# Shaping a nanobody against the DRBM domain of ribonuclease 3

The target is the double-stranded RNA-binding (DRBM) domain of ribonuclease 3 from Wigglesworthia glossinidia brevipalpis, and the starting design is a nanobody of 126 residues.

Target: DPKTRLQEYLQGNKFSLPQYYIKNITGESHNQEFTICCFIDDLKKSVIGYGKTRRKAEQSAAKQALLLFNI

Starting nanobody: EVQLLESGGGLVQAGDSLRLSCAASGRTLIINTMGWFRQAPGKEREFVAAIDGEDGSTYYADSVKGRFTISRDNAKNTVYLQMNSLKPEDTAIYYCAATNRIIYGGPFRPSQFSYWGQGTQVTVSS

The two are predicted to dock like this:
């Protein structure tokens, strides 16, 4: 789970936990797409994820953050 | 832009109940969490209650647990704060607050919330 991996990595480096924000929701009520920002306060960096649900978009954003750290 | 409008405040006696309402309008789809904070004269704004817009999880400050209940009407984009067994110590301006931040529990701080109502006065006389 990319959220769990990111959290463990940041805690292992004594960083704050990631912060997740809903940036946008588009589409019809039964076919929505979430855009979620993952902000890493200690680095002052944000990455974006997308998904059909809030959870999937969070996971996508966490995966992008892991790529940023080359994990 | 999100606008929040509180209602339901007033003057009551200790032991009475009141129900506050907060209606959200504007870009309400991005709201993840709504809640209530309060501020007594000369004190800092403090957390009262919050509710997650996705899973409906509720959170309360220790000082109000068992007496206050937060609830939400998804169709109306409205949250309610049912305040029972009111005490003079509950006297404050009550502020509705909302955020697009996904928060998985406390502690809840004012800095986590981006949108604020004007506040509604609750006064509890002894």
């Amino acid at each position: 789970d990319p959220k769990t991996r990111l959290q463990e990595y940041l805690q292992g480096n004594k960083f704050s936990l990631p912060q997740y924000y809903i940036k946008n929701i588009t589409g019809e009520s039964h076919n929505q797409e979430f855009t979620i920002c993952c902000f890493i306060d200690d680095l002052k960096k944000s990455v974006i994820g997308y998904g059909k649900t809030r959870r999937k978009a969070e996971q996508s954003a966490a995966k992008q953050a892991l790529l940023l750290f080359n994990i | 832009e999100v606008q929040l409008l509180e209602s339901g405040g007033g003057l009551v006696q200790a032991g009475d109940s009141l129900r506050l309402s907060c209606a959200a309008s504007g870009r309400t789809l991005i709201i993840n969490t709504m809640g209530w904070f309060r501020q007594a004269p000369g004190k800092e704004r403090e957390f009262v209650a919050a509710i997650d817009g996705e899973d409906g999880s509720t959170y309360y400050a220790d000082s109000v647990k068992g007496r206050f209940t937060i609830s939400r009407d998804n169709a109306k984009n409205t949250v309610y704060l049912q305040m029972n067994s009111l005490k003079p110590e509950d006297t404050a301006i009550y502020y509705c607050a909302a955020t697009n931040r996904i928060i998985y529990g406390g502690p809840f701080r004012p800095s986590q919330f981006s949108y604020w109502g004007q506040g509604t006065q609750v006064t509890v006389s002894s």

All the structures and binding effects described here come from computation, with nothing measured. Residues are numbered sequentially along each chain, without an antibody numbering scheme.

The nanobody lays its CDR3 loop along a β-strand of the target. Its Asn100 and Ile102 form backbone hydrogen bonds with the target's Ile22 and Tyr20, while Arg101, between them, rests against the target's Gln19 and Tyr21. The Ile102 side chain also reaches Arg54 and Glu58 on a target helix, and the nanobody's Tyr104 hydrogen-bonds to that glutamate.

From CDR1, Ile30 and Asn32 lean on the target's Ile22. The target's Arg54 makes a hydrogen bond with Asn32, a salt bridge with Asp52 of CDR2, and a packing contact with Glu54 of the same loop.

Each variant makes one substitution in the baseline, the best design up to that point.

## What does Y104F do?

It scores below the starting design. In CDR3, Tyr104 hydrogen-bonds to the target's Glu58, whereas phenylalanine only grazes Glu58 and Lys3. The two side chains differ by just a hydroxyl, so the loss of that group and its bond is the likely cause.

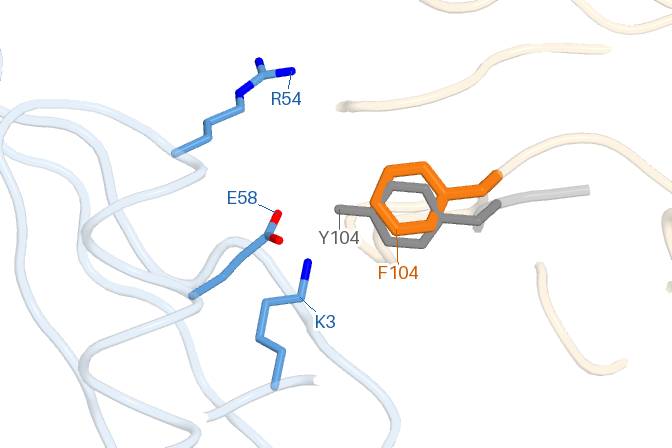
Y104F near the target's Lys3, Arg54 and Glu58, with the old side chain in gray, the new one in orange and target residues in blue. Throughout, dashed lines are the polar contacts of just the one model drawn; the text follows the consensus of the predictions, so the two can differ.

## How does Y104L compare?

This variant ranks lower. Leucine cannot make tyrosine's hydrogen bond to the target's Glu58 and finds no lasting contact of its own. The nanobody's Ile30 also comes away from the target's Ile22, and Asn100 from Tyr21, which suggests that the whole interface shifts.

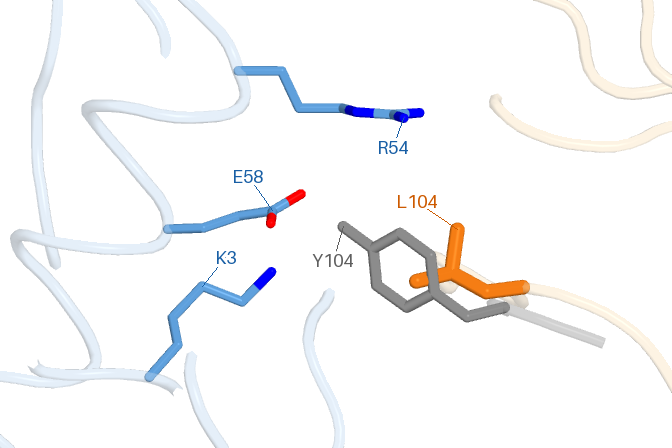
Y104L with the target's Lys3, Arg54 and Glu58.

## What happens with P107R?

P107R scores above the starting design and becomes the baseline. Neither proline nor arginine keeps in touch with the target from this CDR3 position, so direct contacts don't explain the gain. Nearby, however, the nanobody's Tyr104 now lies against the target's Tyr20, and in this baseline it hydrogen-bonds to both Lys3 and Glu58. Proline restricts the backbone, and replacing it may let the loop settle differently.

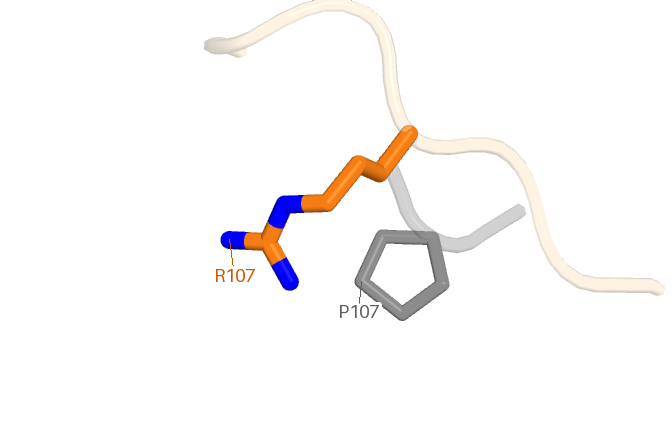
P107R, with no target residue close enough to be drawn.

## Where does Y104E rank?

It ranks lower than the baseline. Glutamate forms a salt bridge with the target's Lys3, but it also brings a negative charge close to Glu58 and gives up the ring's contact with Tyr20. Tyrosine's neutral hydroxyl can both donate and accept a hydrogen bond, which probably suits this oppositely charged pair better.

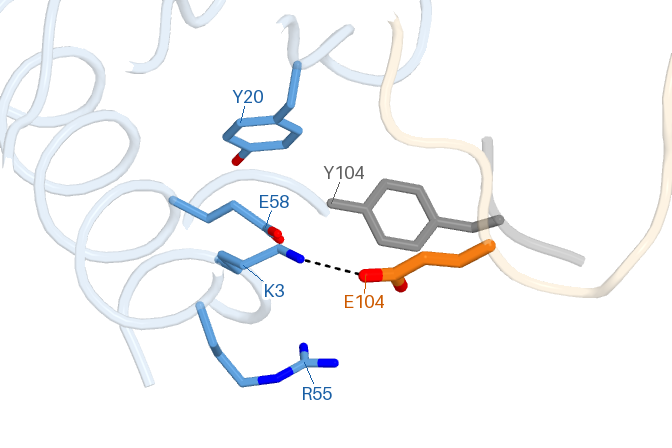
Y104E among the target's Lys3, Tyr20, Arg55 and Glu58.

## What is the effect of R101Y?

R101Y is predicted to weaken binding sharply. In the baseline, CDR3's Arg101 lies across the target's Gln19 and Tyr21, a surface that a long chain with a flat, charged tip can cover well. With tyrosine, the nanobody cannot be placed reliably on the target, so there are no new contacts to interpret.

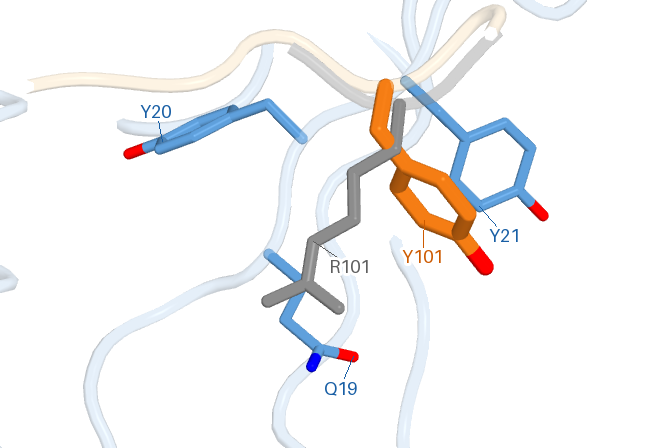
R101Y beside the target's Gln19, Tyr20 and Tyr21.

## How does R27P fare?

It scores about level with the baseline and is not kept. Arg27, in CDR1, hydrogen-bonds to the target's Asn24 and to the backbone of Lys23, while proline makes no persistent contact. Those bonds seem to add little overall, perhaps because water can satisfy the same groups.

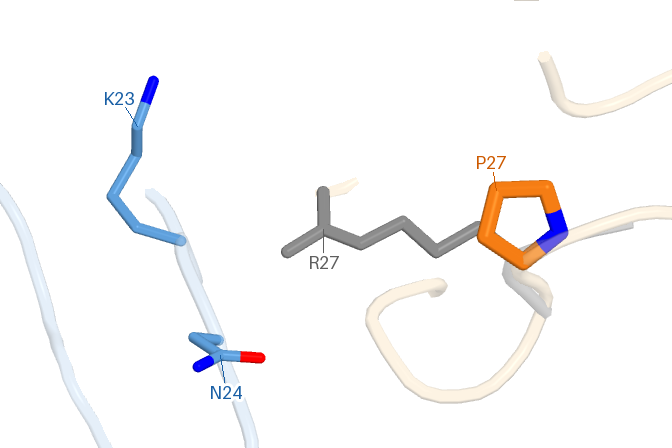
R27P next to the target's Lys23 and Asn24.

## What comes of E54W?

The variant ranks lower. The nanobody's Glu54, in CDR2, rests against the target's Arg54. Tryptophan keeps that contact and spreads onto Ile22, Ile25 and Phe34, so the contacts alone don't account for the drop. One possibility is that losing a negative charge near the arginine costs more than the added hydrophobic surface returns.

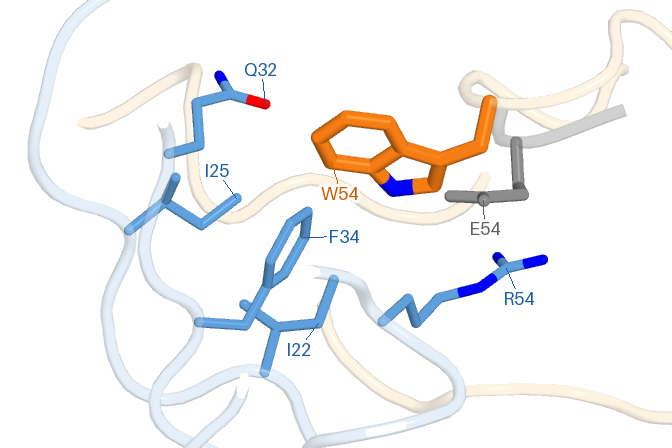
E54W with the target's Ile22, Ile25, Gln32, Phe34 and Arg54.

## How does Y104Q score?

Y104Q scores below the baseline. Glutamine can donate and accept hydrogen bonds, yet it only brushes the target's Lys3 and Glu58 and loses the contact with Tyr20. Polarity alone appears insufficient: tyrosine's rigid ring probably holds the hydroxyl where both partners can use it.

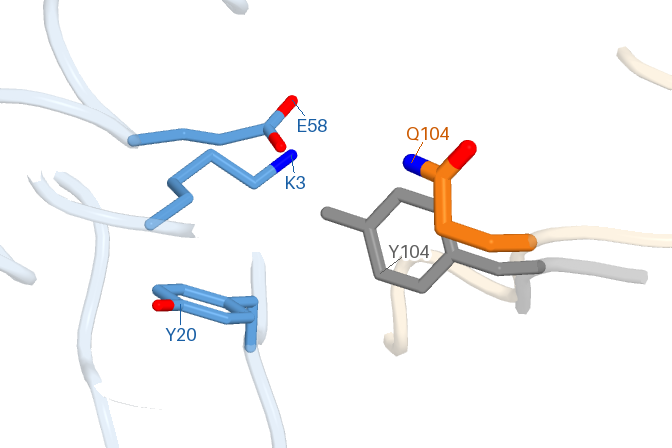
Y104Q near the target's Lys3, Tyr20 and Glu58.

## What does Y104L do alongside Arg107?

On this baseline, it ranks far lower. Leucine removes the tyrosine that links the target's Lys3, Glu58 and Tyr20, and the modelled binding position becomes uncertain. The penalty is larger than in the starting design, possibly because Tyr104 now has more contacts to lose.

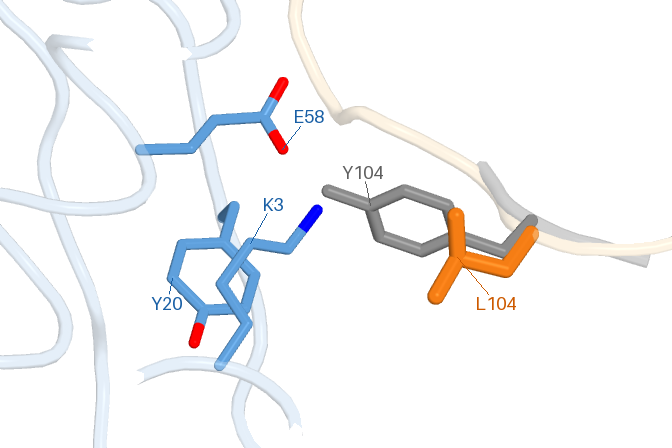
Y104L in the Arg107 design, with the target's Lys3, Tyr20 and Glu58.

## What follows from I102K?

Predicted binding weakens greatly. CDR3's Ile102 sits between the target's strand and helix, touching Tyr20, Ile22, Arg54 and Glu58. The lysine variant yields no dependable model of the complex. A flexible, charged side chain is probably a poor substitute for compact hydrophobic bulk here, even with Glu58 nearby.

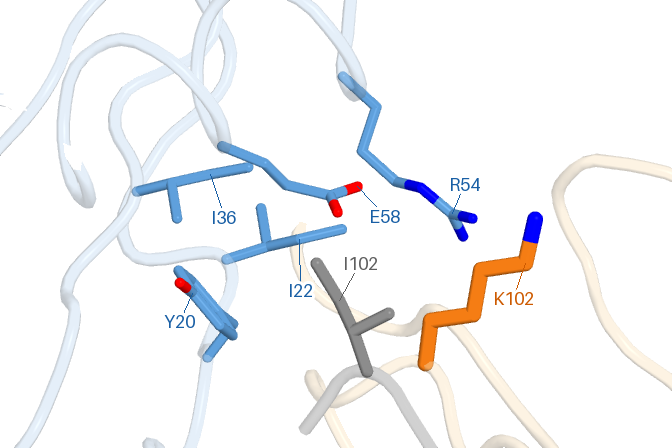
I102K laid onto the earlier design's pose, with the target's Tyr20, Ile22, Ile36, Arg54 and Glu58.

## Where does N100M land?

It lands far below the baseline in score. Besides pairing backbone to backbone with the target's Ile22, CDR3's Asn100 hydrogen-bonds to that residue's backbone through its side chain and nestles against Tyr21. With methionine, no trustworthy arrangement emerges. The longer, nonpolar side chain probably fits badly at a strand edge that offers polar backbone groups.

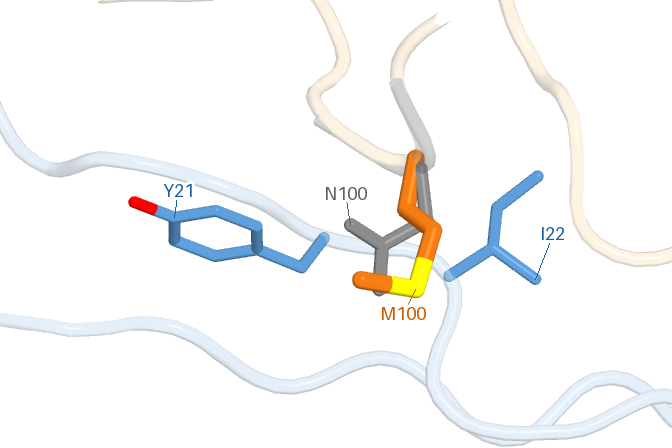
N100M beside the target's Tyr21 and Ile22.

## What difference does D52S make?

The ranking is essentially unchanged, and the baseline keeps its aspartate. Asp52, in CDR2, forms a salt bridge with the target's Arg54, while serine has no regular partner on the target. The bridge appears dispensable, perhaps because the nanobody's Asn32 and Glu54 also attend to that arginine.

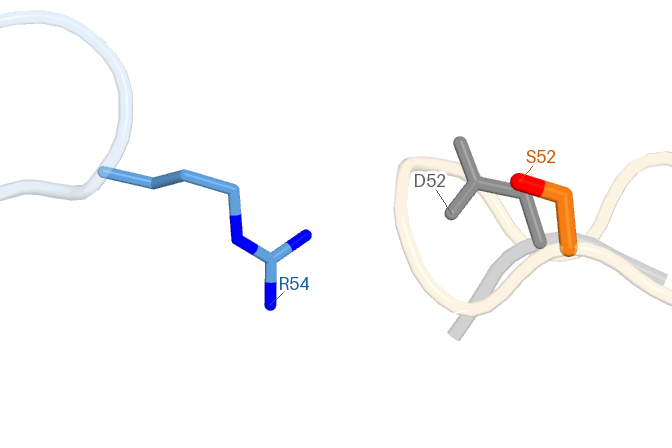
D52S with the target's Arg54.

## How does I102V rank?

I102V ranks much lower. Valine preserves the backbone hydrogen bond to the target's Tyr20 and still touches Tyr20, Arg54 and Glu58, but being one carbon shorter, it no longer reaches Ile22. The nanobody's Asn32 gains a packing contact with Arg54 without making up the difference. Such a large penalty for so small a change suggests a site that needs filling precisely.

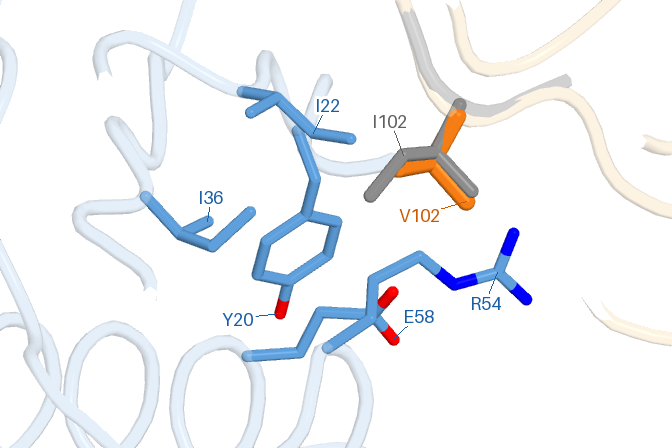
I102V among the target's Tyr20, Ile22, Ile36, Arg54 and Glu58.

## What happens with R101N?

The variant scores well below the baseline, a large drop. Arginine's contacts with the target's Gln19 and Tyr21 give way to a complex that cannot be modelled with confidence. Since neither a small amide nor an aromatic ring stands in for it, arginine's reach, its charge or both probably matter.

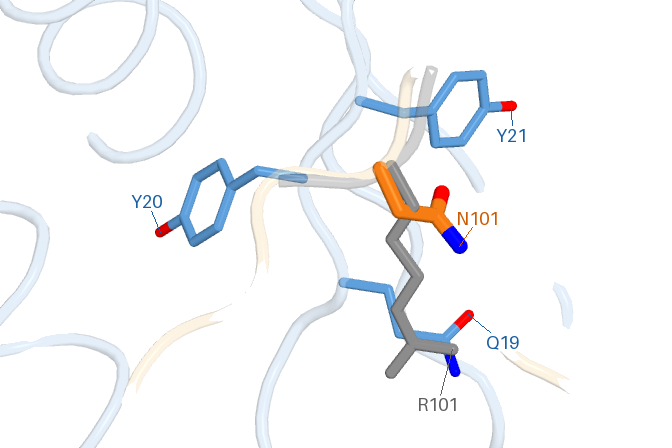
R101N next to the target's Gln19, Tyr20 and Tyr21.

## What does I102M bring?

It is predicted to weaken binding by a wide margin. Methionine retains the backbone bond to the target's Tyr20 and the contacts with Tyr20 and Ile22, but lets go of Arg54 and Glu58. The nanobody's Tyr104 also slips off Tyr20. Valine misses part of the strand and methionine misses the helix, so isoleucine's branched shape seems to be what spans both.

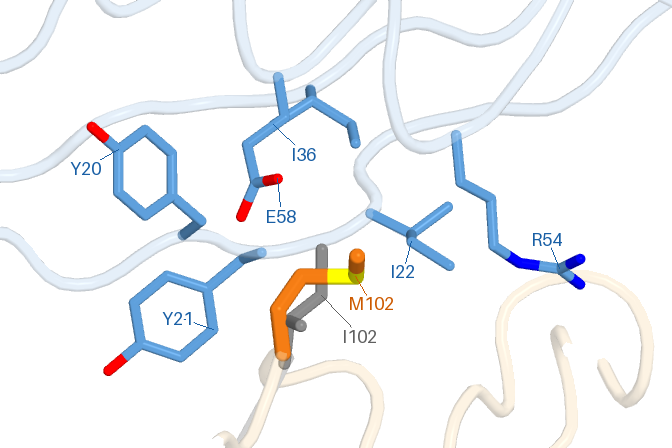
I102M with the target's Tyr20, Tyr21, Ile22, Ile36, Arg54 and Glu58.

## How does N100Q turn out?

N100Q ranks far lower. Glutamine keeps both kinds of hydrogen bond to the target's Ile22 but loses the contact with Tyr21. In CDR1, Arg27 drops its bond to the backbone of the target's Lys23, and Ile30 parts from Ile22. The extra carbon may nudge the loops out of place. Together with methionine, this points to side-chain length as a tight constraint.

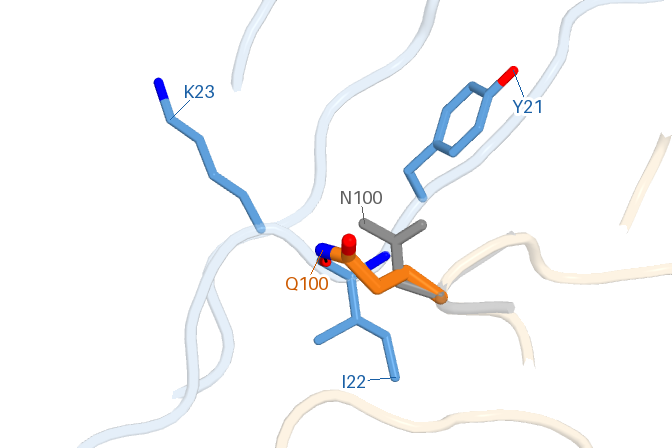
N100Q along the target's Tyr21, Ile22 and Lys23.

## What is the result of N32G?

It scores below the baseline. CDR1's Asn32 leans on the target's Ile22 and hydrogen-bonds to Arg54, while glycine retains only a faint contact with Ile22.

The surroundings rearrange too. The nanobody's Ile31 now meets the target's Ile22 and Asn24, and its Glu54 meets Phe34. Meanwhile, Ile30 leaves Ile22, Arg27 loses its bond to the Lys23 backbone, and the Asn100 side chain loses its bond to the Ile22 backbone. Asn32 may therefore help organize the loops as well as touch the target.

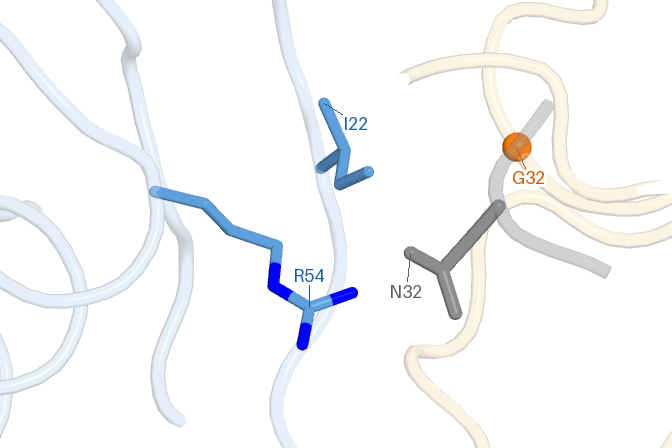
N32G near the target's Ile22 and Arg54.

## How does L29R compare?

L29R ranks higher and is carried forward as the baseline. Leu29, in CDR1, rests against the target's Ile25. Arginine keeps this contact and adds hydrogen bonds to Gln32 and the backbone of Gly27, both in a target loop. The gain plausibly comes from its two-part chemistry, with a hydrocarbon stem to do leucine's job and a polar tip to reach new partners.

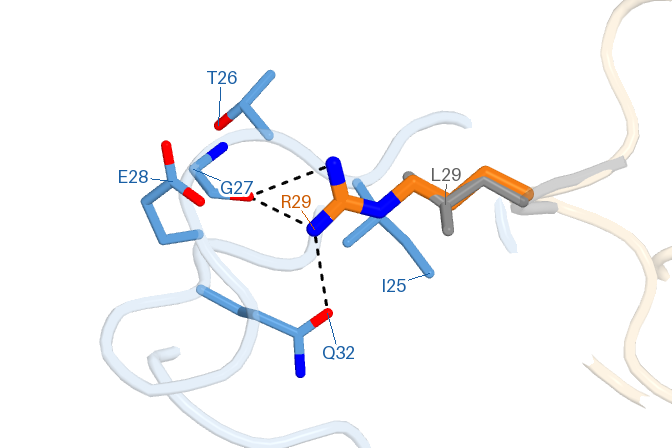
L29R with the target's Ile25, Thr26, Gly27, Glu28 and Gln32.

## What does I102A do?

I102A scores far below the new baseline. Alanine removes most of the side chain that touches the target's Tyr20, Ile22, Arg54 and Glu58, and the prediction no longer settles on a credible complex. As with valine, the likely problem is too little bulk to bridge strand and helix.

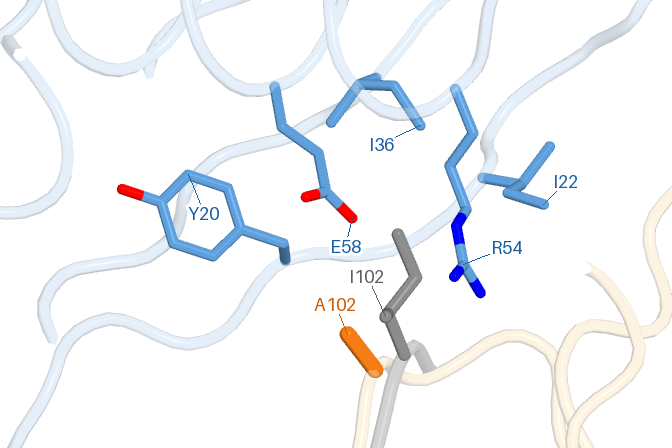
I102A among the target's Tyr20, Ile22, Ile36, Arg54 and Glu58.

## The final design: L29R+P107R

The best design overall carries L29R+P107R. It ranks far higher than the starting nanobody, and its interface is predicted with confidence.

Final nanobody: EVQLLESGGGLVQAGDSLRLSCAASGRTRIINTMGWFRQAPGKEREFVAAIDGEDGSTYYADSVKGRFTISRDNAKNTVYLQMNSLKPEDTAIYYCAATNRIIYGGRFRPSQFSYWGQGTQVTVSS

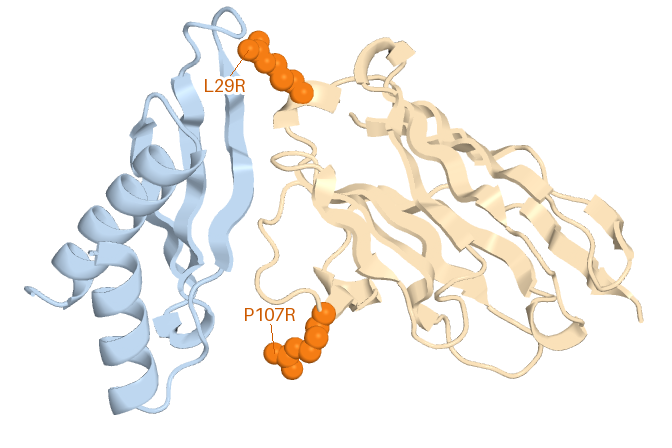
The whole final complex, with the target in pale blue, the nanobody in pale orange and the side chains that differ from the start as orange spheres.

## What this target wants from a binder

The predictions favor a CDR3 that pairs with the target's strand from Tyr20 to Ile22 and fits closely around it. That calls for a short amide, asparagine, at binder position 100, arginine at 101 to cover the target's Gln19 and Tyr21, and isoleucine at 102 to bridge strand and helix. Every replacement tried at these positions scores far lower, including near relatives. Position 104 favors tyrosine, with its ring against the target's Tyr20 and its hydroxyl between Lys3 and Glu58.

Around that core, the models favor Asn32 to link the target's Ile22 and Arg54, and arginine at binder position 29 to touch Ile25 while bonding to the adjoining loop. Arginine also outranks proline at 107, apparently through an indirect effect. The binder's Arg27 and Asp52 look more negotiable, since each can lose its polar contacts with little change.

The changes the predictions discourage are resizing the side chains at binder positions 100 to 102, removing the hydroxyl at 104 or putting an acid there beside the target's Glu58, and stripping position 32 to glycine. Extra contact is no guarantee of a gain either: tryptophan at binder position 54 touches more of the target and still ranks lower.